Researcher: The target is a dinitrogenase iron-molybdenum cofactor biosynthesis domain-containing protein from Thermoanaerobacteraceae: MVKVAVGSNDKVHLSDKHFGMSKFFIIFEVDENSNFKKVEERENPYGDGKHRHAETEEIMEVLKDCDVLIGKSMGKESQRRIKEEWNKTPIVAKEVEMVEEAMKFYCEKYL

The starting binder is a nanobody, numbered sequentially along its chain: DVQLVESGGGVVQPGGSLRLSCVASGYTSSINTYGWYRQAPGKEREKVAHITSDGNTGYADSAKGRFTISRDESKNTVYLQMNSLRPEDTAAYYCRAVDIQGQEIYWGQGTLVTVSS

Backbone model:
Amino acid sequence: MVKVAVGSNDKVHLSDKHFGMSKFFIIFEVDENSNFKKVEERENPYGDGKHRHAETEEIMEVLKDCDVLIGKSMGKESQRRIKEEWNKTPIVAKEVEMVEEAMKFYCEKYL
Amino acid sequence: DVQLVESGGGVVQPGGSLRLSCVASGYTSSINTYGWYRQAPGKEREKVAHITSDGNTGYADSAKGRFTISRDESKNTVYLQMNSLRPEDTAAYYCRAVDIQGQEIYWGQGTLVTVSS
Repeated sequence: MVKVAVGSNDKVHLSDKHFGMSKFFIIFEVDENSNFKKVEERENPYGDGKHRHAETEEIMEVLKDCDVLIGKSMGKESQRRIKEEWNKTPIVAKEVEMVEEAMKFYCEKYL
Repeated sequence: DVQLVESGGGVVQPGGSLRLSCVASGYTSSINTYGWYRQAPGKEREKVAHITSDGNTGYADSAKGRFTISRDESKNTVYLQMNSLRPEDTAAYYCRAVDIQGQEIYWGQGTLVTVSS
């Protein structure tokens, strides 16, 4: 079972800012049939959706249990560290607007 | 660049078994997911199974309980064990590899499976 975190400021749309600035991470589980369900709306204690954002280490603390991280924006160095140092999959989905849409995109394109 | 070569297809009777192999070569360290797809004549290509680099698997409803995807990292090879084969499993089977960071999807050339009396 794969856990996926999607960055959001309103629990419906992907945050249009850096992933670490997200007020919330919406957590999904993906089963063996590539179906997904929301299991948690997690607050980000390090991000306020405006000015403050989590550093990579802080994101990994909050999302320790997640395997895949989806946002509209992530820095190249953050993406490298997430994959290489933390063995997680960062996905930048610039053209996706809705949290559920991001999950459909992941399951359909990358699974 | 990644190259995928399938093998193991053939003609088998209903109820039989086949094991397909997909050997990956090239820059395979960046691959996030391997999968098997199939296409029967006159039909769209459809997903059969996938396996992620960390070993998580998923199956289409038509394959669940009969097919098993697995990976041998030491041989850069992905397998599809197909049991209890039915005539409707007749198709060309394709190996697929996904590099999310590189935004590349690679396909093999396919191997033909025919399930017939």

Modeller: Every structure and outcome here is a computed prediction, not a measurement.

Researcher: The first mutant changes Asn56 to Gln in CDR2 and Ile100 to Tyr in CDR3. Asn56 hydrogen-bonds to the target's Met1 backbone and touches Val2, while Ile100 rests on the target's Thr89, Ile91 and Tyr110. Is it predicted to hold on as well as before?

Modeller: No, less well. No reliable binding arrangement emerges. Either larger side chain might crowd the interface, but their effects cannot be separated.

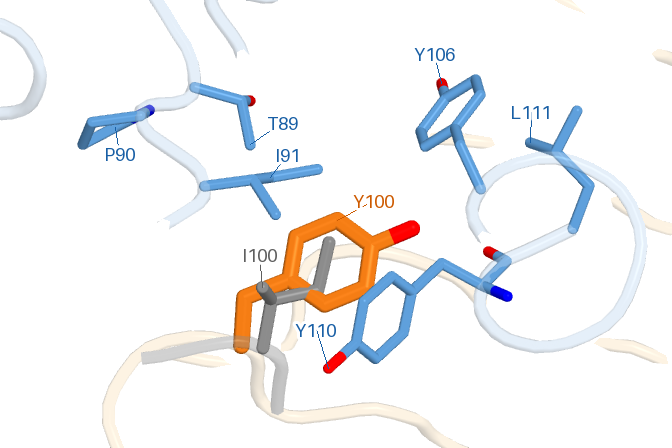
Ile100 to Tyr is overlaid on the starting pose, with the old side chain gray, the new one orange, and target residues including Thr89, Ile91 and Tyr110 blue. Only one of the repeated predictions is pictured each time, with dashes for its possible hydrogen bonds; the description keeps to bonds found in a majority of the models.

Researcher: How would binding shift with Tyr59 to Ser in CDR2? Tyr59 shares a backbone-to-backbone hydrogen bond with the target's Glu32.

Modeller: It is predicted to weaken, and the binder's placement becomes uncertain. Serine keeps the same backbone groups, so that bond does not explain the loss.

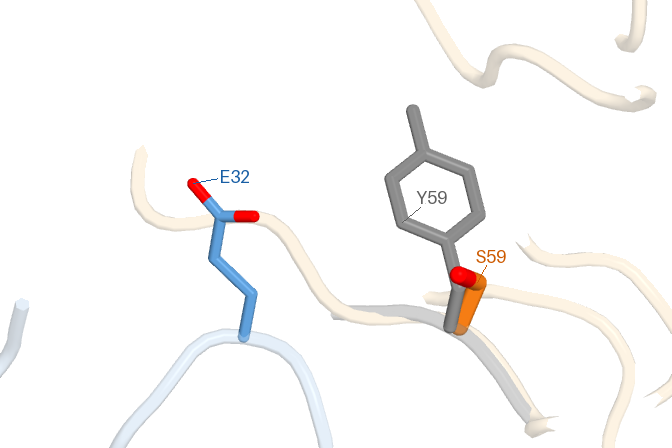
Tyr59 to Ser is overlaid on the starting pose beside target Glu32.

Researcher: Is Ile100 to Pro, against the target's Thr89, Ile91 and Tyr110, predicted to bind more strongly?

Modeller: No, it appears weaker, with no dependable docking. Proline restricts the backbone, which may not suit CDR3 with its present sequence.

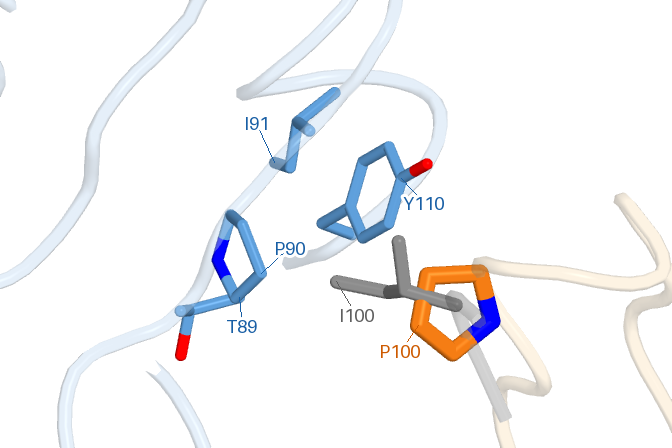
Ile100 to Pro is shown with target Thr89, Pro90, Ile91 and Tyr110.

Researcher: Does Asn56 to Ser, at the contact with the target's Met1 and Val2, preserve the modelled hold?

Modeller: No, it holds on less well and finds no clear position. In this setting, the shorter serine may struggle to replace asparagine's contacts.

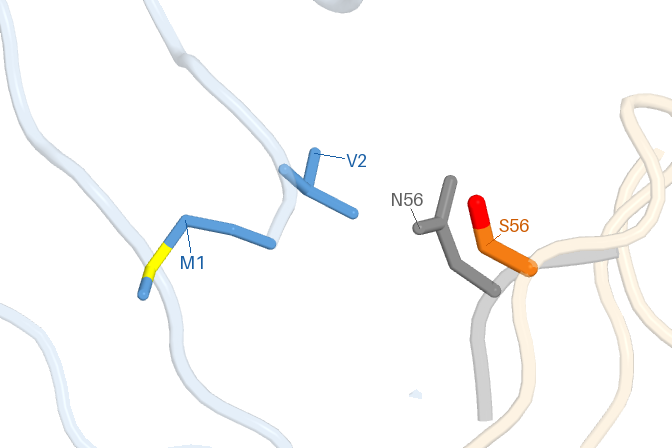
Asn56 to Ser is shown with target Met1 and Val2.

Researcher: What would Gln101 to Met plus Gln103 to Glu in CDR3 do? Gln101 lies against the target's Lys83 and hydrogen-bonds to its Pro90 backbone. Gln103 has no lasting contact.

Modeller: Predicted binding stays about the same, so the starting design remains the template for further replacements. Met101 loses the hydrogen bond but nestles against the target's Gln79, Lys83 and Pro90, possibly an even trade. Glu103 finds no steady partner either.

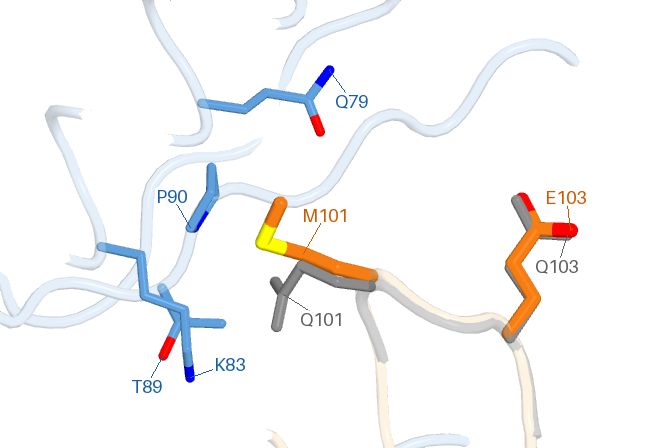
Gln101 to Met and Gln103 to Glu are shown with target Gln79, Lys83, Thr89 and Pro90.

Researcher: Thr57 and Gly58 in CDR2 only graze the target's Glu32. Is stronger binding predicted for Thr57 to His with Gly58 to Asn?

Modeller: No, it appears weaker, and the complex is poorly defined. Such faint contacts explain little, though added bulk or the loss of glycine's flexibility might disturb CDR2.

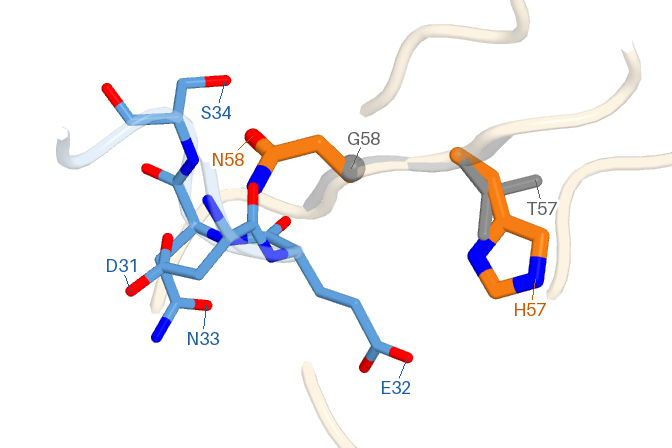
Thr57 to His and Gly58 to Asn are overlaid on the template's pose near target Glu32, Asn33 and Ser34.

Researcher: Ile100 meets the target's Thr89, Ile91 and Tyr110, and Gln101 its Lys83 and Pro90. With Ile100 to Pro and Gln101 to Met together, is the predicted hold as good?

Modeller: Yes, and even better, so this becomes the template. Pro100 keeps isoleucine's partners, and Met101 lies against the target's Gln79 and Pro90. In CDR1, Asn32 gains packing and a hydrogen bond with target Thr89, and Thr33 reaches target Leu111. Since proline alone loses ground, its value seems to depend on the neighbouring methionine, perhaps because together they seat the loop differently.

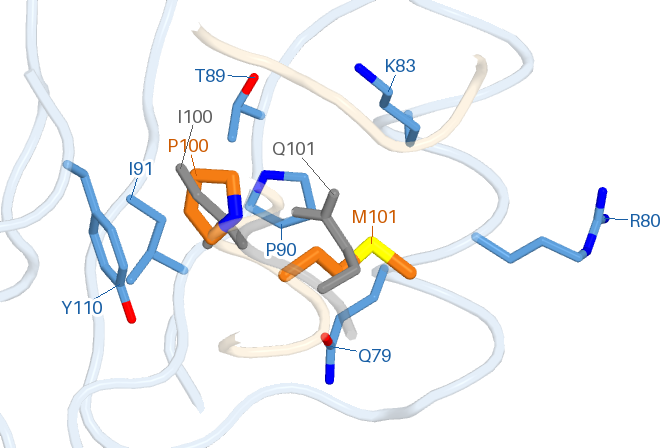
Ile100 to Pro and Gln101 to Met are shown with target residues including Gln79, Thr89, Pro90, Ile91 and Tyr110.

Researcher: How would binding respond to Thr52 to Tyr in CDR2 with Arg96 to Ile in CDR3? Thr52 brushes the target's Val2 and Leu111, and Arg96 hydrogen-bonds to its backbone at Lys109 and Leu111.

Modeller: It is predicted to weaken greatly, leaving no trustworthy pose. Isoleucine cannot make arginine's side-chain hydrogen bonds, and tyrosine may be too large at 52. Either could be responsible.

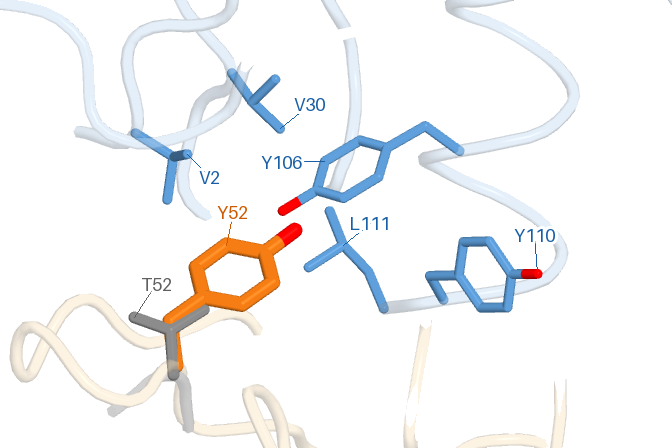
Thr52 to Tyr is overlaid on the template's pose near target Val2, Tyr110 and Leu111.

Researcher: Ile105 in CDR3 leans on the target's Lys109. Is Ile105 to Gly predicted to bind more strongly?

Modeller: No, far more weakly, with no settled placement. Glycine removes the side chain that can cover lysine's hydrocarbon stretch, and it may also loosen the loop.

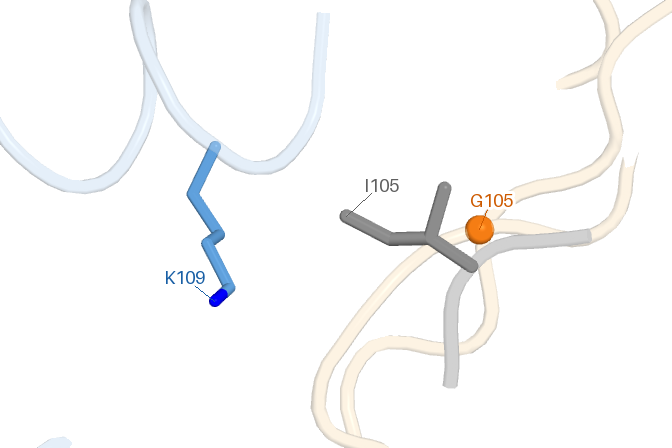
Ile105 to Gly is shown with target Lys109.

Researcher: Asp54 in CDR2 sits near the target's Asp67, also negative. Is Asp54 to Asn expected to hold on as well?

Modeller: Yes, better still, and it joins the template. Asn54 hydrogen-bonds to that aspartate. Exchanging repulsion for a similarly sized neutral donor probably explains the gain, even though the binder's Thr33 loses its bond to the target's Tyr110 backbone and its packing on Leu111.

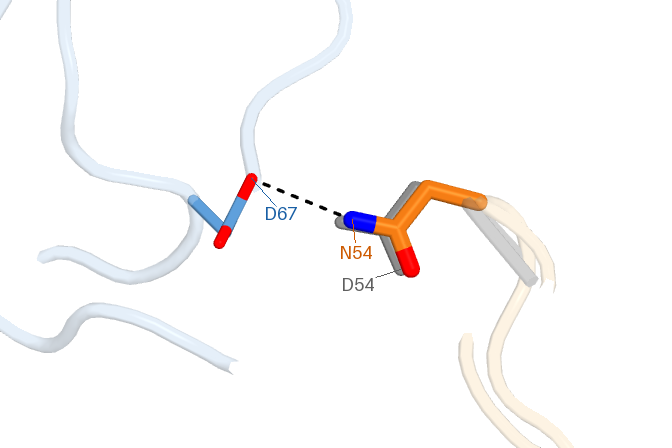
Asp54 to Asn is shown with target Asp67.

Researcher: How would Thr52 to Ala with Pro100 to Ala affect binding? Thr52 skims the target's Val2 and Leu111, while Pro100 covers its Thr89, Ile91 and Tyr110.

Modeller: Predicted binding falls sharply, and no convincing complex forms. Alanine offers less surface at both sites and lacks proline's rigidity, so either replacement could contribute.

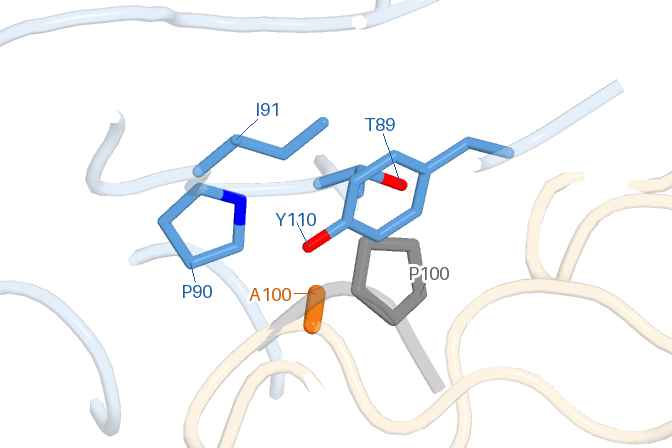
Pro100 to Ala is shown with target Thr89, Pro90, Ile91 and Tyr110.

Researcher: The binder's Asn32 touches and hydrogen-bonds to target Thr89. Is Asn32 to Asp predicted to bind more strongly?

Modeller: Yes, it appears to, and it is carried forward. Asp32 keeps the same contacts, so they do not explain the gain. Its negative charge may suit the target's nearby Lys83.

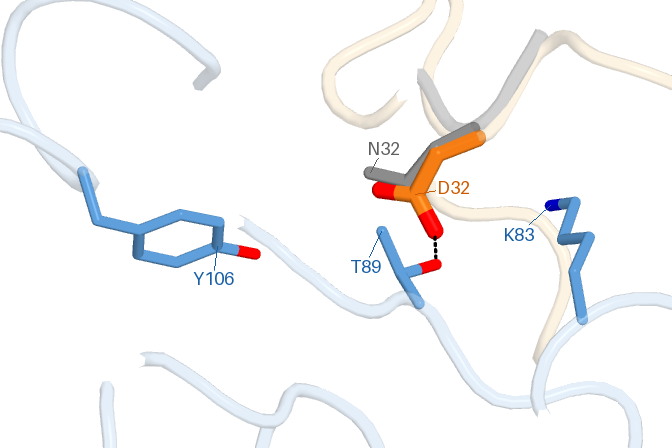
Asn32 to Asp is shown with target Lys83, Thr89 and Tyr106.

Researcher: Met101 now rests against the target's Gln79, Lys83 and Pro90. Does Met101 to Tyr keep the predicted hold?

Modeller: No, it holds on less well. Tyrosine touches the same residues, leaving the cause unclear. Flexible methionine may follow this surface better than a rigid ring.

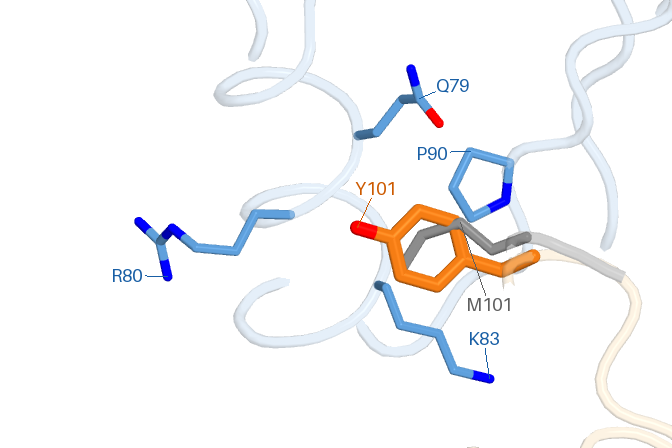
Met101 to Tyr is shown with target Gln79, Arg80, Lys83 and Pro90.

Researcher: How would binding shift with Thr33 to Val? Thr33 currently makes only glancing contact with the target's Tyr110 and Leu111.

Modeller: It is predicted to strengthen, making this the template. Val33 settles against target Leu111, and Asp32 gains a salt bridge to target Lys83, although Arg96 loses its bond to the target's Leu111 backbone. Swapping a hydroxyl for a methyl keeps the shape and probably suits the nonpolar leucine.

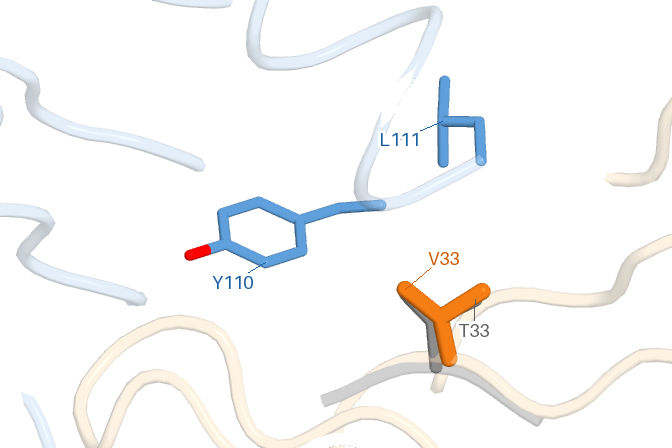
Thr33 to Val is shown with target Tyr110 and Leu111.

Researcher: Is Val33 to Leu, at that same contact with target Leu111, predicted to bind more strongly?

Modeller: No, much more weakly, and the docking becomes unreliable. Leucine is also hydrophobic, but it is longer and branches farther out than valine or threonine, which suggests that space is limited.

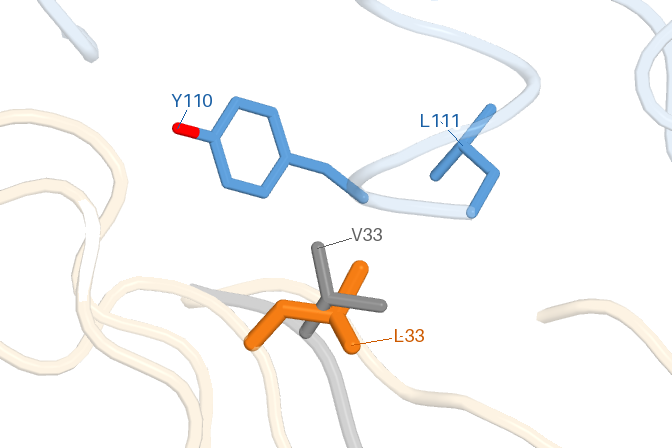
Val33 to Leu is shown with target Tyr110 and Leu111.

Researcher: Asp32 engages the target's Lys83 and Thr89, while Thr52 lightly touches its Val2 and Leu111. Does the modelled hold survive Asp32 to Pro with Thr52 to Asp?

Modeller: No, it is far poorer, with no clear binding mode. Proline cannot supply aspartate's polar interactions, and a charge at 52 would face nonpolar side chains. Both are plausible causes.

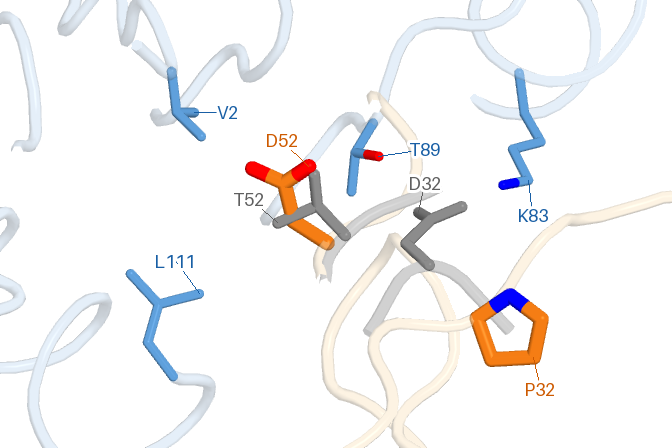
Asp32 to Pro and Thr52 to Asp are overlaid on the template's pose with target Val2, Lys83, Thr89 and Leu111.

Researcher: What would Thr52 to Ser alone do, beside the target's Val2 and Leu111?

Modeller: Binding is expected to weaken. Ser52 still grazes the valine but no longer reaches the leucine, so threonine's methyl group may fill useful space despite its light contact.

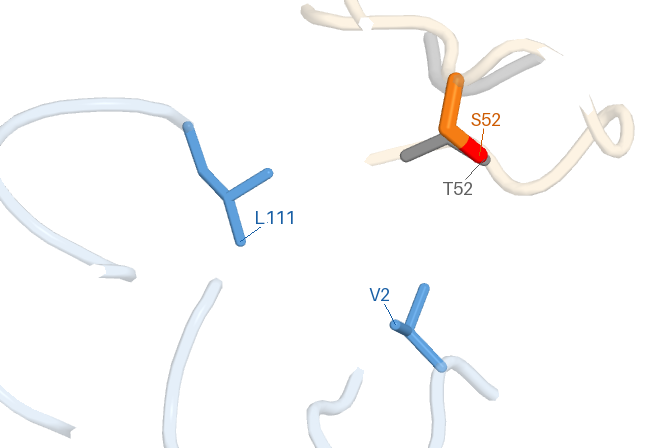
Thr52 to Ser is shown with target Val2 and Leu111.

Researcher: Ser29 in CDR1 just brushes the target's Lys83. Asn56 lies against the target's Met1 and Val2 and hydrogen-bonds to the Met1 backbone. Is Ser29 to Arg with Asn56 to Ser predicted to bind more strongly?

Modeller: Yes, it appears stronger, and both replacements are kept. Arg29 still hardly contacts that lysine, while Ser56 retains the bond and packing with target Met1. Thr52 now presses against target Val2, and Asn54 adds a hydrogen bond to the target's Met1 backbone. The smaller serine may let CDR2 settle closer. However, it loses ground alone in the starting design, so the gain could depend on Arg29 or the intervening replacements.

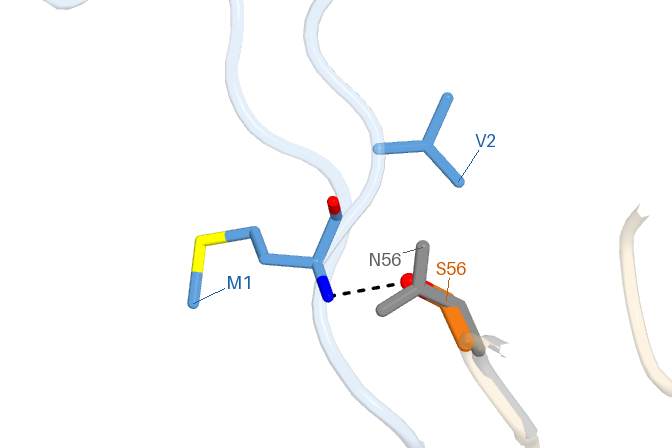
Asn56 to Ser is shown with target Met1 and Val2.

Researcher: Which design is best overall?

Modeller: That mutant is, with a confidently modelled interface and predicted binding far better than at the start. It carries Arg29, Asp32, Val33, Asn54, Ser56, Pro100 and Met101: DVQLVESGGGVVQPGGSLRLSCVASGYTRSIDVYGWYRQAPGKEREKVAHITSNGSTGYADSAKGRFTISRDESKNTVYLQMNSLRPEDTAAYYCRAVDPMGQEIYWGQGTLVTVSS

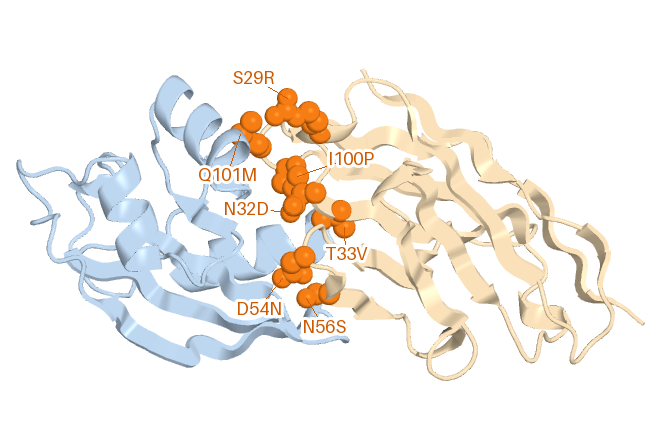
The whole final complex is shown with the target pale blue, the binder pale orange and side chains that differ from the start as orange spheres.

Researcher: What does this target want from a binder?

Modeller: The predictions favor closely fitted, largely nonpolar packing. In CDR3, that means Pro100 paired with Met101, the first on the target's Thr89, Ile91 and Tyr110, the second on its Gln79, Lys83 and Pro90, along with Ile105 on its Lys109. Compact, branched side chains suit binder positions 33 and 52, with valine against target Leu111 and threonine against target Val2.

Among polar contacts, they favor aspartate at 32 by the target's Thr89 and Lys83, though the salt bridge is absent from the final model, and neutral asparagine at 54 facing its Asp67. Serine at 56 fits in the final combination. The binder's Lys47, Tyr59, Lys64, Arg96 and Gln103 supply further hydrogen bonds, many to the target's backbone, while His50 and Val98 add packing.

The predictions disfavor a negative charge at binder position 54, leucine at 33, tyrosine at 101, and trimming Thr52, Tyr59 or Ile105. They also favor judging replacements in context, since Pro100 and Ser56 each lose alone yet both belong to the best design.